Biochemist: A glutamate on a strand of the target, a DUF3630 family protein from Alteromonas, sits against the backbone of an antibody loop. The target's sequence is: MRSPCKPLDKRKLADRLVITGNKAVFTVPLPSDKHATTQFIEQFLQSTGTRLISSEWGADRFQAVLEQQSQRFYLHIEWLCEAMWLEYEHSTDDIENLVNTLTD

The starting antibody Fv is: VH: EVQLVESGGGLVQPGGSLRLSCAASGYTSSNQFNNWVRQAPGKGLEWMGWIREGGIEIIYADSVKGRFTFSLDTSKSTAYLQMNSLRAEDTAVYYCARSGSDGAFDYWGQGTLVTVSS VL: DIQMTQSPSSLSASVGDRVTITCKASQNVIRKVAWYQQKPGKAPKALIYSTDDLESGVPYRFSGSGSGTDFTLTISSLQPEDFATYYCQQSRYVPLTFGQGTKVEIK

Structure prediction before any mutation:
């Protein structure tokens, strides 16, 4: 029996991000496959109220373009770099402003 | 139960080198960061950086960048701290500590003392 | 770098006392604050993560509160085993940083 998908708690999201330079790095394990990645993205969208604009798969990477409050940002996963992070697409704002908005 | 055991501390002259080991035993699936933390005698705690469990994502605190190197040997469940160009102010107890998603350091080793003295 | 400033630096208390230790961050750390207990010659032990979540096996007399820049560790009824040094720690920003510590001594 499948359990219902639960939205990601914003409090738990705040716990899972560390600000380093101009990036917000996830401290959770990277999703292990395409299905786990899709589940993670769905939970992220639901918990933050963000909109998915586009996504792209590469051999060793995944990128989503997301939007909240008319600001676009990336969610990147690069498995060979052991990295998953957020950064603005075009804004020069401090990344902590994005994190604050997503975790409010 | 996760246990961490540091080793390799000792007395070393300024400008010298030393390698510390942090051997892990037990099970953990949720604590993916190996942190190094040091504590000078009678002083507080200083975070030195982390290495992620894959051994590729590494962050160094500015105070040790360029002089210290983190590495992992996953086949031995052991983290290493290579210290070069040691200075008297590096004298401290060195801890390894594991952290996970929430950033708290849930597991700590007993610490190993490094003394840098002429 | 985010400075974590604890108050007081030390205090004397009796068994059964309510003890409050504060920690102030130089910038907004939201709720990413942990508290540690350290006894002489021992490694620190985590008590609280995410401001107010108690670690497994930690007695309920320990509690945390706060948000943003101001955080508090409370021991509701001090026990003999609670005489130690306590540290707060933020994990929102790299580098991760600790407070300078608060020594709780027997009166």
């Amino acid at each position: 029996m499948r359990s219902p998908c639960k939205p990601l708690d914003k409090r738990k999201l705040a716990d899972r991000l560390v600000i380093t330079g101009n990036k917000a790095v996830f401290t959770v394990p990277l999703p292990s496959d395409k299905h786990a990645t899709t589940q993670f993205i769905e939970q992220f969208l639901q918990s933050t109220g963000t909109r998915l604009i586009s996504s792209e798969w590469g051999a060793d990477r995944f990128q989503a373009v997301l939007e909240q409050q008319s600001q676009r940002f990336y969610l990147h996963i690069e498995w060979l770099c052991e990295a998953m992070w957020l950064e603005y697409e075009h804004s020069t704002d401090d990344i902590e402003n994005l994190v604050n908005t997503l975790t409010d | 139960e996760v246990q961490l055991v540091e080793s390799g501390g000792g007395l070393v002259q300024p400008g010298g080198s030393l390698r510390l080991s942090c051997a892990a035993s037990g099970y953990t699936s949720s604590n993916q960061f190996n942190n190094w933390v040091r504590q000078a005698p009678g002083k507080g705690l200083e975070w030195m950086g982390w290495i992620r469990e894959g051994g590729i994502e590494i962050i160094y605190a500015d105070s040790v960048k360029g002089r210290f190197t983190f590495s992992l040997d996953t086949s031995k469940s052991t983290a290493y701290l290579q210290m070069n160009s040691l200075r008297a102010e590096d004298t401290a107890v060195y801890y390894c500590a594991r952290s996970g998603s929430d950033g708290a350091f849930d597991y700590w080793g007993q610490g190993t003392l490094v003394t840098v003295s002429s | 770098d985010i400075q974590m400033t604890q108050s007081p630096s030390s205090l004397s208390a009796s068994v059964g006392d309510r003890v409050t230790i504060t920690c102030k961050a130089s910038q907004n750390v939201i709720r990413k604050v942990a508290w540690y207990q350290q006894k002489p010659g021992k490694a620190p032990k985590a008590l609280i993560y995410s401001t107010d979540d108690l670690e497994s096996g930690v007695p309920y007399r320990f509690s945390g509160s706060g948000s943003g820049t101001d955080f508090t560790l409370t021991i509701s009824s001090l026990q003999p085993e609670d005489f130690a040094t306590y540290y707060c720690q933020q994990s929102r920003y790299v580098p991760l940083t600790f407070g300078q510590g608060t020594k709780v001594e027997i009166k």

How do they meet?

Structural biologist: All the structures and binding effects here are computed, not measured. Numbering is sequential along each chain; HC and LC mark the antibody's heavy and light chains, and unprefixed residues are the target's. That glutamate, Glu82, hydrogen-bonds to the CDR-H2 backbone, while HC Arg52 bonds to the backbone of Phe26 and Val28. CDR-L3 pairs backbone to backbone with Ile19, and CDR-L2 meets Arg11 and Asp15.

Biochemist: With that as the parent, what about HC Phe33 to Tyr, HC Glu57 to Arg and LC Tyr93 to Lys together?

Structural biologist: Predicted affinity falls. The original residues touch Thr27, Glu82 and Ile19 respectively, but the mutant has no reliable pose, so no single substitution can be blamed.

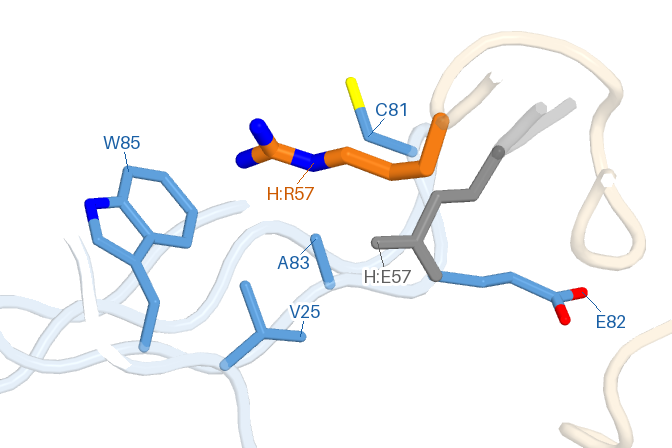
HC Glu57 to Arg near Cys81 and Glu82, with the old side chain gray, the new one orange and target residues blue. The close-ups each come from a single predicted structure, whose polar contacts are dashed; the text goes by what most predictions agree on, which may be fewer bonds.

Biochemist: And HC Gly55 to Arg, in CDR-H2?

Structural biologist: That is a predicted loss. The glycine only grazes Glu82, and arginine finds no lasting partner despite its complementary charge. HC Ser101 adds contacts, but HC Gly54 and HC Arg52 lose their hold on Glu82, suggesting a distorted loop.

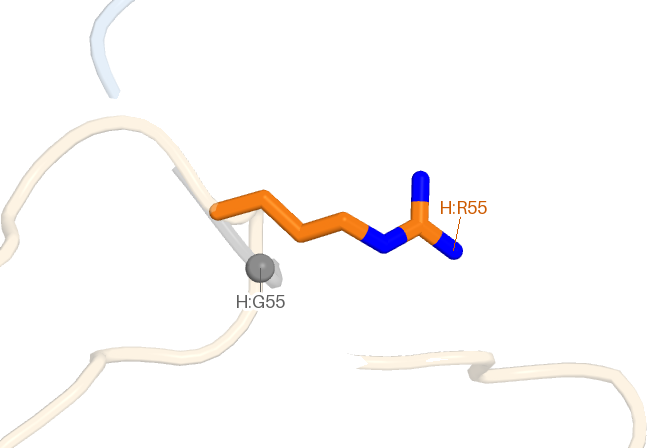
HC Gly55 to Arg, with no target residue near enough to draw.

Biochemist: What does HC Ser101 to Glu do in CDR-H3?

Structural biologist: Predicted affinity rises, and this becomes the parent. Serine offers just a bond from its backbone to Thr27. Glutamate keeps that, lies against Arg16, Val28 and Pro29, and forms a salt bridge with Arg16. Its reach and charge probably both help.

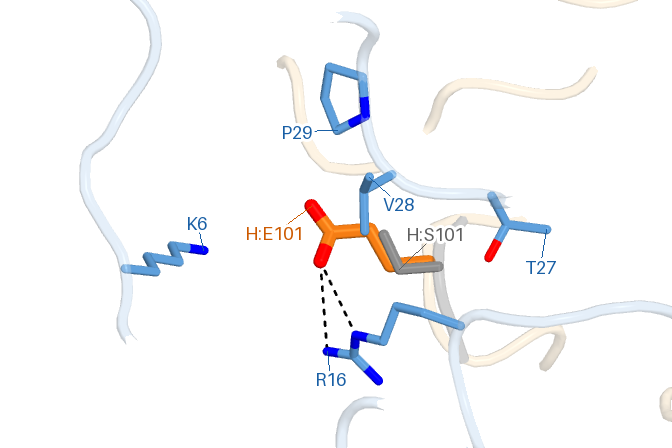
HC Ser101 to Glu beside Arg16, Thr27, Val28 and Pro29.

Biochemist: How does HC Gly54 to Ser fare?

Structural biologist: It brings a predicted loss. Serine keeps the backbone bond to Glu82 and adds one from its hydroxyl, and HC Arg52 gains a salt bridge there. However, HC Ile56 loses its bond to Glu82, and HC Glu101 its packing against Arg16. The new bonds apparently come at the expense of the overall fit.

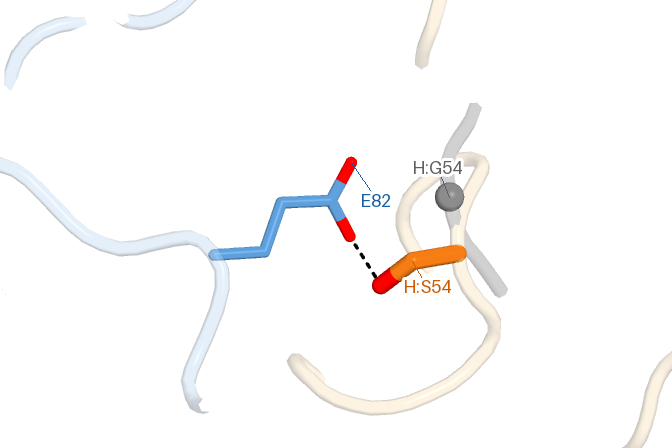
HC Gly54 to Ser beside Glu82.

Biochemist: Suppose we combine HC Arg52 to Lys, HC Ile56 to Ser and LC Arg92 to Tyr?

Structural biologist: Predicted affinity falls sharply. Lysine bonds to the backbone of Glu82 but abandons Phe26 and Val28. Serine still touches Cys81 but drops the bond to Glu82, as does HC Gly54. Tyrosine stays on Ile19. The heavy chain looks responsible, though this mutant alone cannot establish that.

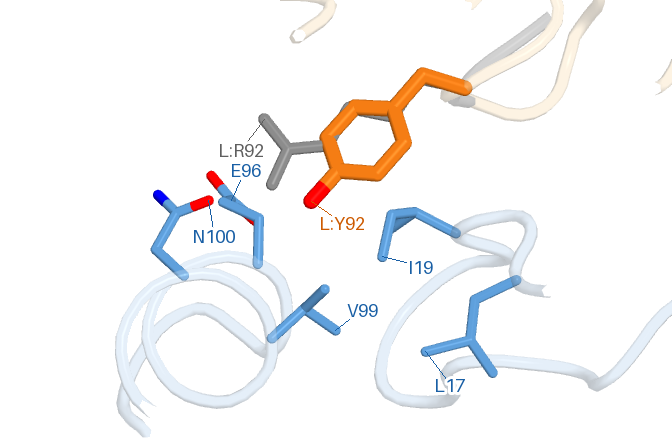
LC Arg92 to Tyr near Ile19, Val99 and Asn100.

Biochemist: Then LC Arg92 to Tyr by itself?

Structural biologist: Predicted affinity is essentially unchanged, so the parent stays. Tyrosine preserves the backbone pairing and packing with Ile19, trading a hydrogen bond to Asn100 for contact with Val99. That points to the heavy-chain pair as the cause of the previous result.

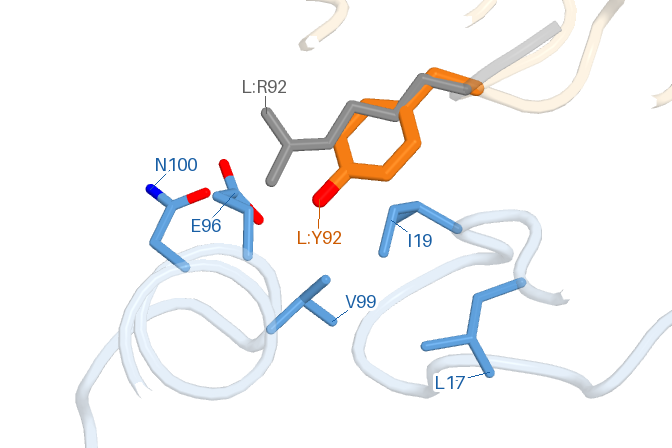
LC Arg92 to Tyr on its own, near Ile19, Val99 and Asn100.

Biochemist: What about HC Arg52 to Tyr?

Structural biologist: The predicted loss is large, and no dependable pose emerges. Arginine's guanidinium can donate hydrogen bonds to the carbonyls of Phe26 and Val28 at once, which a rigid ring with one hydroxyl presumably cannot imitate.

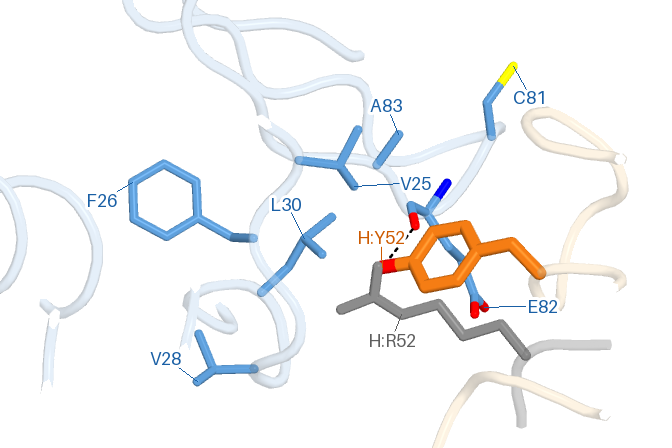
HC Arg52 to Tyr near Phe26, Val28, Leu30 and Glu82.

Biochemist: And LC Tyr93 to Arg, in CDR-L3?

Structural biologist: The prediction is about level, so it is not kept. Both side chains rest on Ile19, and arginine replaces a hydrogen bond to Glu96 with salt bridges to Asp94 and Glu96. Meanwhile CDR-H2 loses contacts with Glu82, which may cancel the benefit.

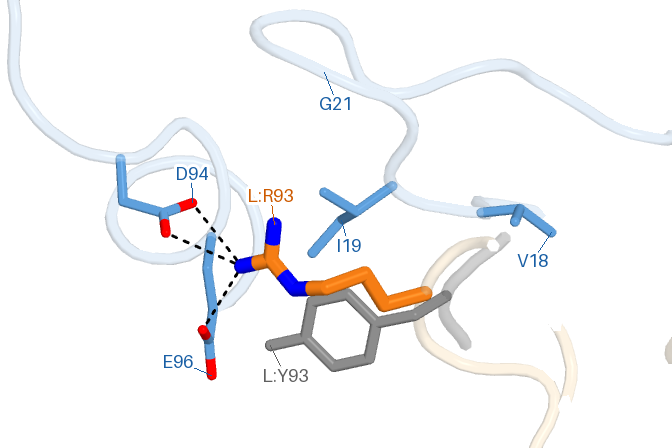
LC Tyr93 to Arg near Ile19, Asp94 and Glu96.

Biochemist: What happens with HC Ser29 to Asn, in CDR-H1?

Structural biologist: Predicted affinity holds steady, and the parent stands. Neither residue touches the target consistently. Elsewhere, HC Asp102, HC Asp106 and LC Tyr49 pick up Arg2, to no evident advantage.

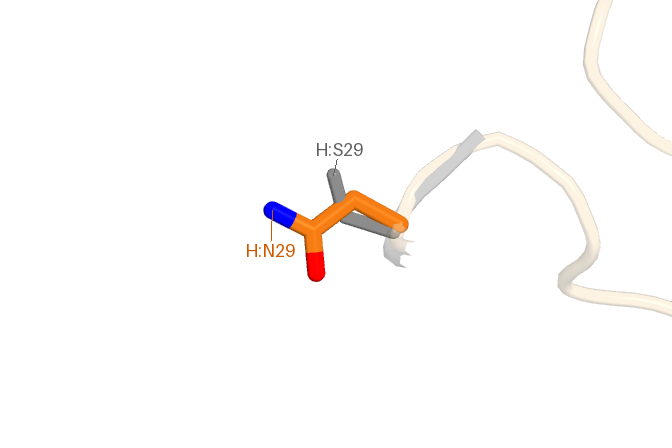
HC Ser29 to Asn, with no target residue close enough to show.

Biochemist: How about LC Arg92 to Tyr, LC Tyr93 to Arg and LC Val94 to Leu together?

Structural biologist: They give a predicted gain, and all carry forward into the new parent. The backbone pairing with Ile19 survives. Tyrosine lies against Ile19 and Glu96, while arginine bridges to Asp94 and Glu96 and reaches the backbone of Gly21. Leucine covers Val18 as well as the Thr20 that valine touched. The first two substitutions are neutral separately, but leucine is untested alone, so the cause could be its added hydrophobic surface or the combination.

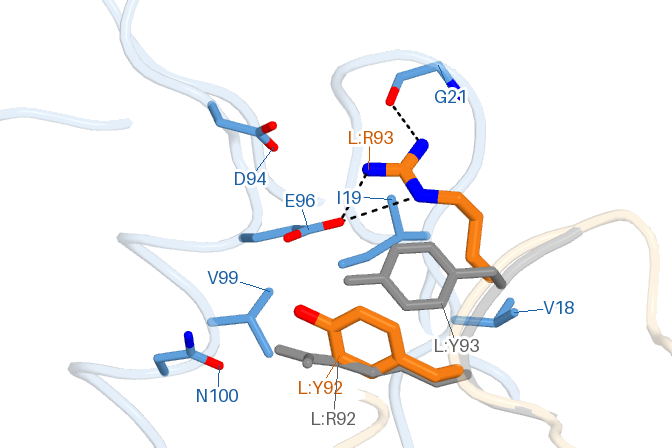
LC Arg92 to Tyr and LC Tyr93 to Arg near Ile19, Gly21, Asp94 and Glu96.

Biochemist: What does HC Ile56 to Val do?

Structural biologist: It makes no real difference to predicted affinity, and isoleucine stays. Valine also nestles against Cys81 and keeps the backbone bond to Glu82, so the extra carbon seems dispensable.

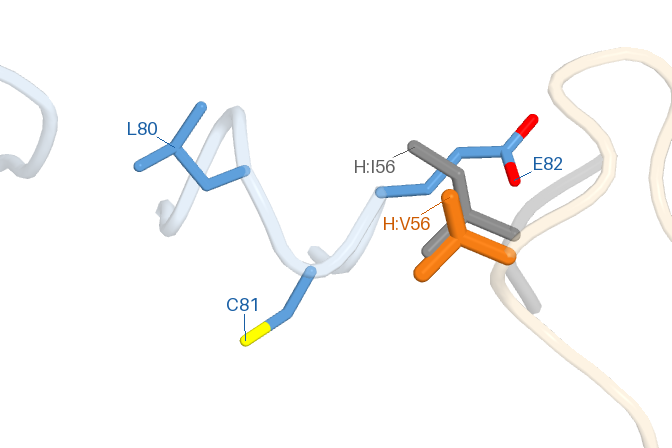
HC Ile56 to Val beside Leu80, Cys81 and Glu82.

Biochemist: And HC Arg52 to Met?

Structural biologist: Predicted affinity falls steeply. Methionine is long and flexible but cannot donate the bonds to Phe26 and Val28, and it only brushes Glu82. The pose shifts, HC Ile56 and HC Glu57 release Glu82, and HC Gln32 leaves Pro29. Arginine appears to hold this whole region in register.

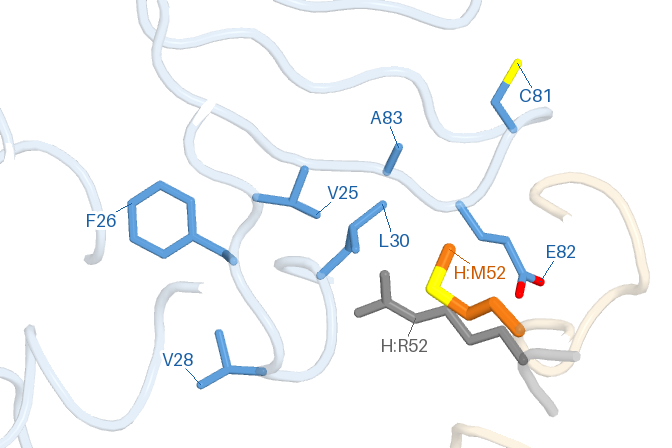
HC Arg52 to Met near Phe26, Val28, Leu30 and Glu82.

Biochemist: What about LC Tyr92 to Ser?

Structural biologist: A predicted loss follows. The backbone still pairs with Ile19, but the packing against Ile19 and Glu96 goes, along with the bond from LC Arg93 to Gly21. Since arginine and tyrosine performed alike earlier, this position probably needs enough bulk to cover Ile19.

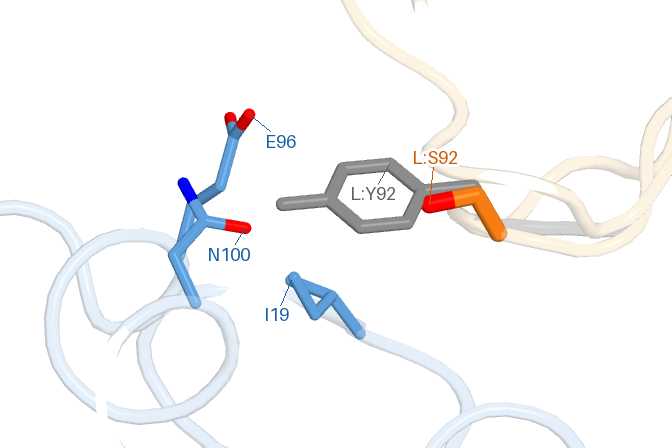
LC Tyr92 to Ser near Ile19, Glu96 and Asn100.

Biochemist: How does HC Phe33 to Leu fare, in CDR-H1?

Structural biologist: Predicted affinity rises, making this the parent. Either side chain rests on Thr27, so the direct contact doesn't explain it. Nearby, HC Arg52 reaches Leu30, and HC Gly55 and HC Ile56 engage Glu82 more closely, although CDR-H3 gives up contacts with Asp15, Thr27 and Val28. The smaller residue may let CDR-H2 settle in.

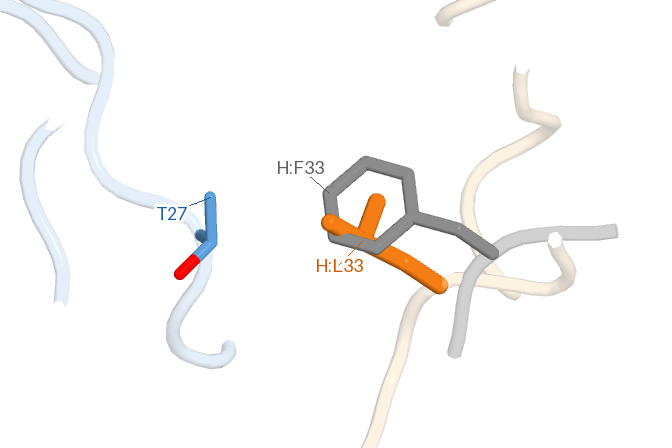
HC Phe33 to Leu beside Thr27.

Biochemist: And HC Gly55 to Ser?

Structural biologist: That gives a large predicted loss. Serine bonds to the backbone of Cys81, but the glycine's bond to Glu82 disappears, as do those from HC Gly54 and HC Ile56. With arginine also unfavorable here, the turn probably needs glycine's conformational freedom or lack of bulk.

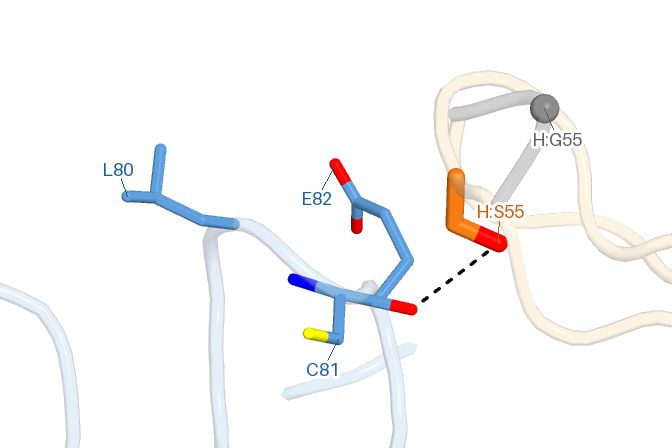
HC Gly55 to Ser near Leu80, Cys81 and Glu82, with the old binder laid onto the new pose.

Biochemist: Which design comes out best?

Structural biologist: The one carrying HC Phe33 to Leu, HC Ser101 to Glu, LC Arg92 to Tyr, LC Tyr93 to Arg and LC Val94 to Leu. It shows a large predicted gain over the start, with a confidently modelled interface. Its sequence is: VH: EVQLVESGGGLVQPGGSLRLSCAASGYTSSNQLNNWVRQAPGKGLEWMGWIREGGIEIIYADSVKGRFTFSLDTSKSTAYLQMNSLRAEDTAVYYCARSGEDGAFDYWGQGTLVTVSS VL: DIQMTQSPSSLSASVGDRVTITCKASQNVIRKVAWYQQKPGKAPKALIYSTDDLESGVPYRFSGSGSGTDFTLTISSLQPEDFATYYCQQSYRLPLTFGQGTKVEIK

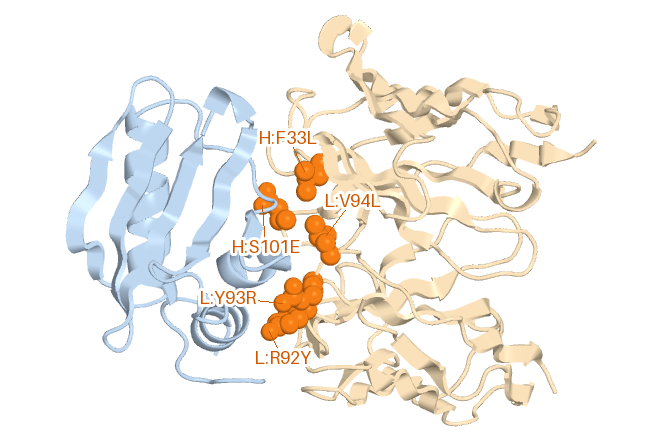
The final complex, with the target pale blue, the binder pale orange and side chains that differ from the start as orange spheres.

Biochemist: So what does this target want from a binder?

Structural biologist: The predictions favor arginine at HC 52, bonding to the backbone of Phe26 and Val28, and glycines at HC 54 and 55, in a loop whose backbone cradles Glu82. Isoleucine or valine suits HC 56 against Cys81, and leucine beats phenylalanine at HC 33. Glutamate is favored at HC 101 near Arg16, though the final model shows a bond from its backbone there rather than the salt bridge.

On the light chain, they favor backbone pairing with Ile19 and, as a set, a bulky residue at LC 92, arginine at LC 93 facing Glu96, and leucine at LC 94 over Val18 and Thr20. They argue against replacing HC Arg52, shrinking LC 92, or adding side chains to the glycine turn, even ones that offer Glu82 a hydrogen bond or an opposite charge.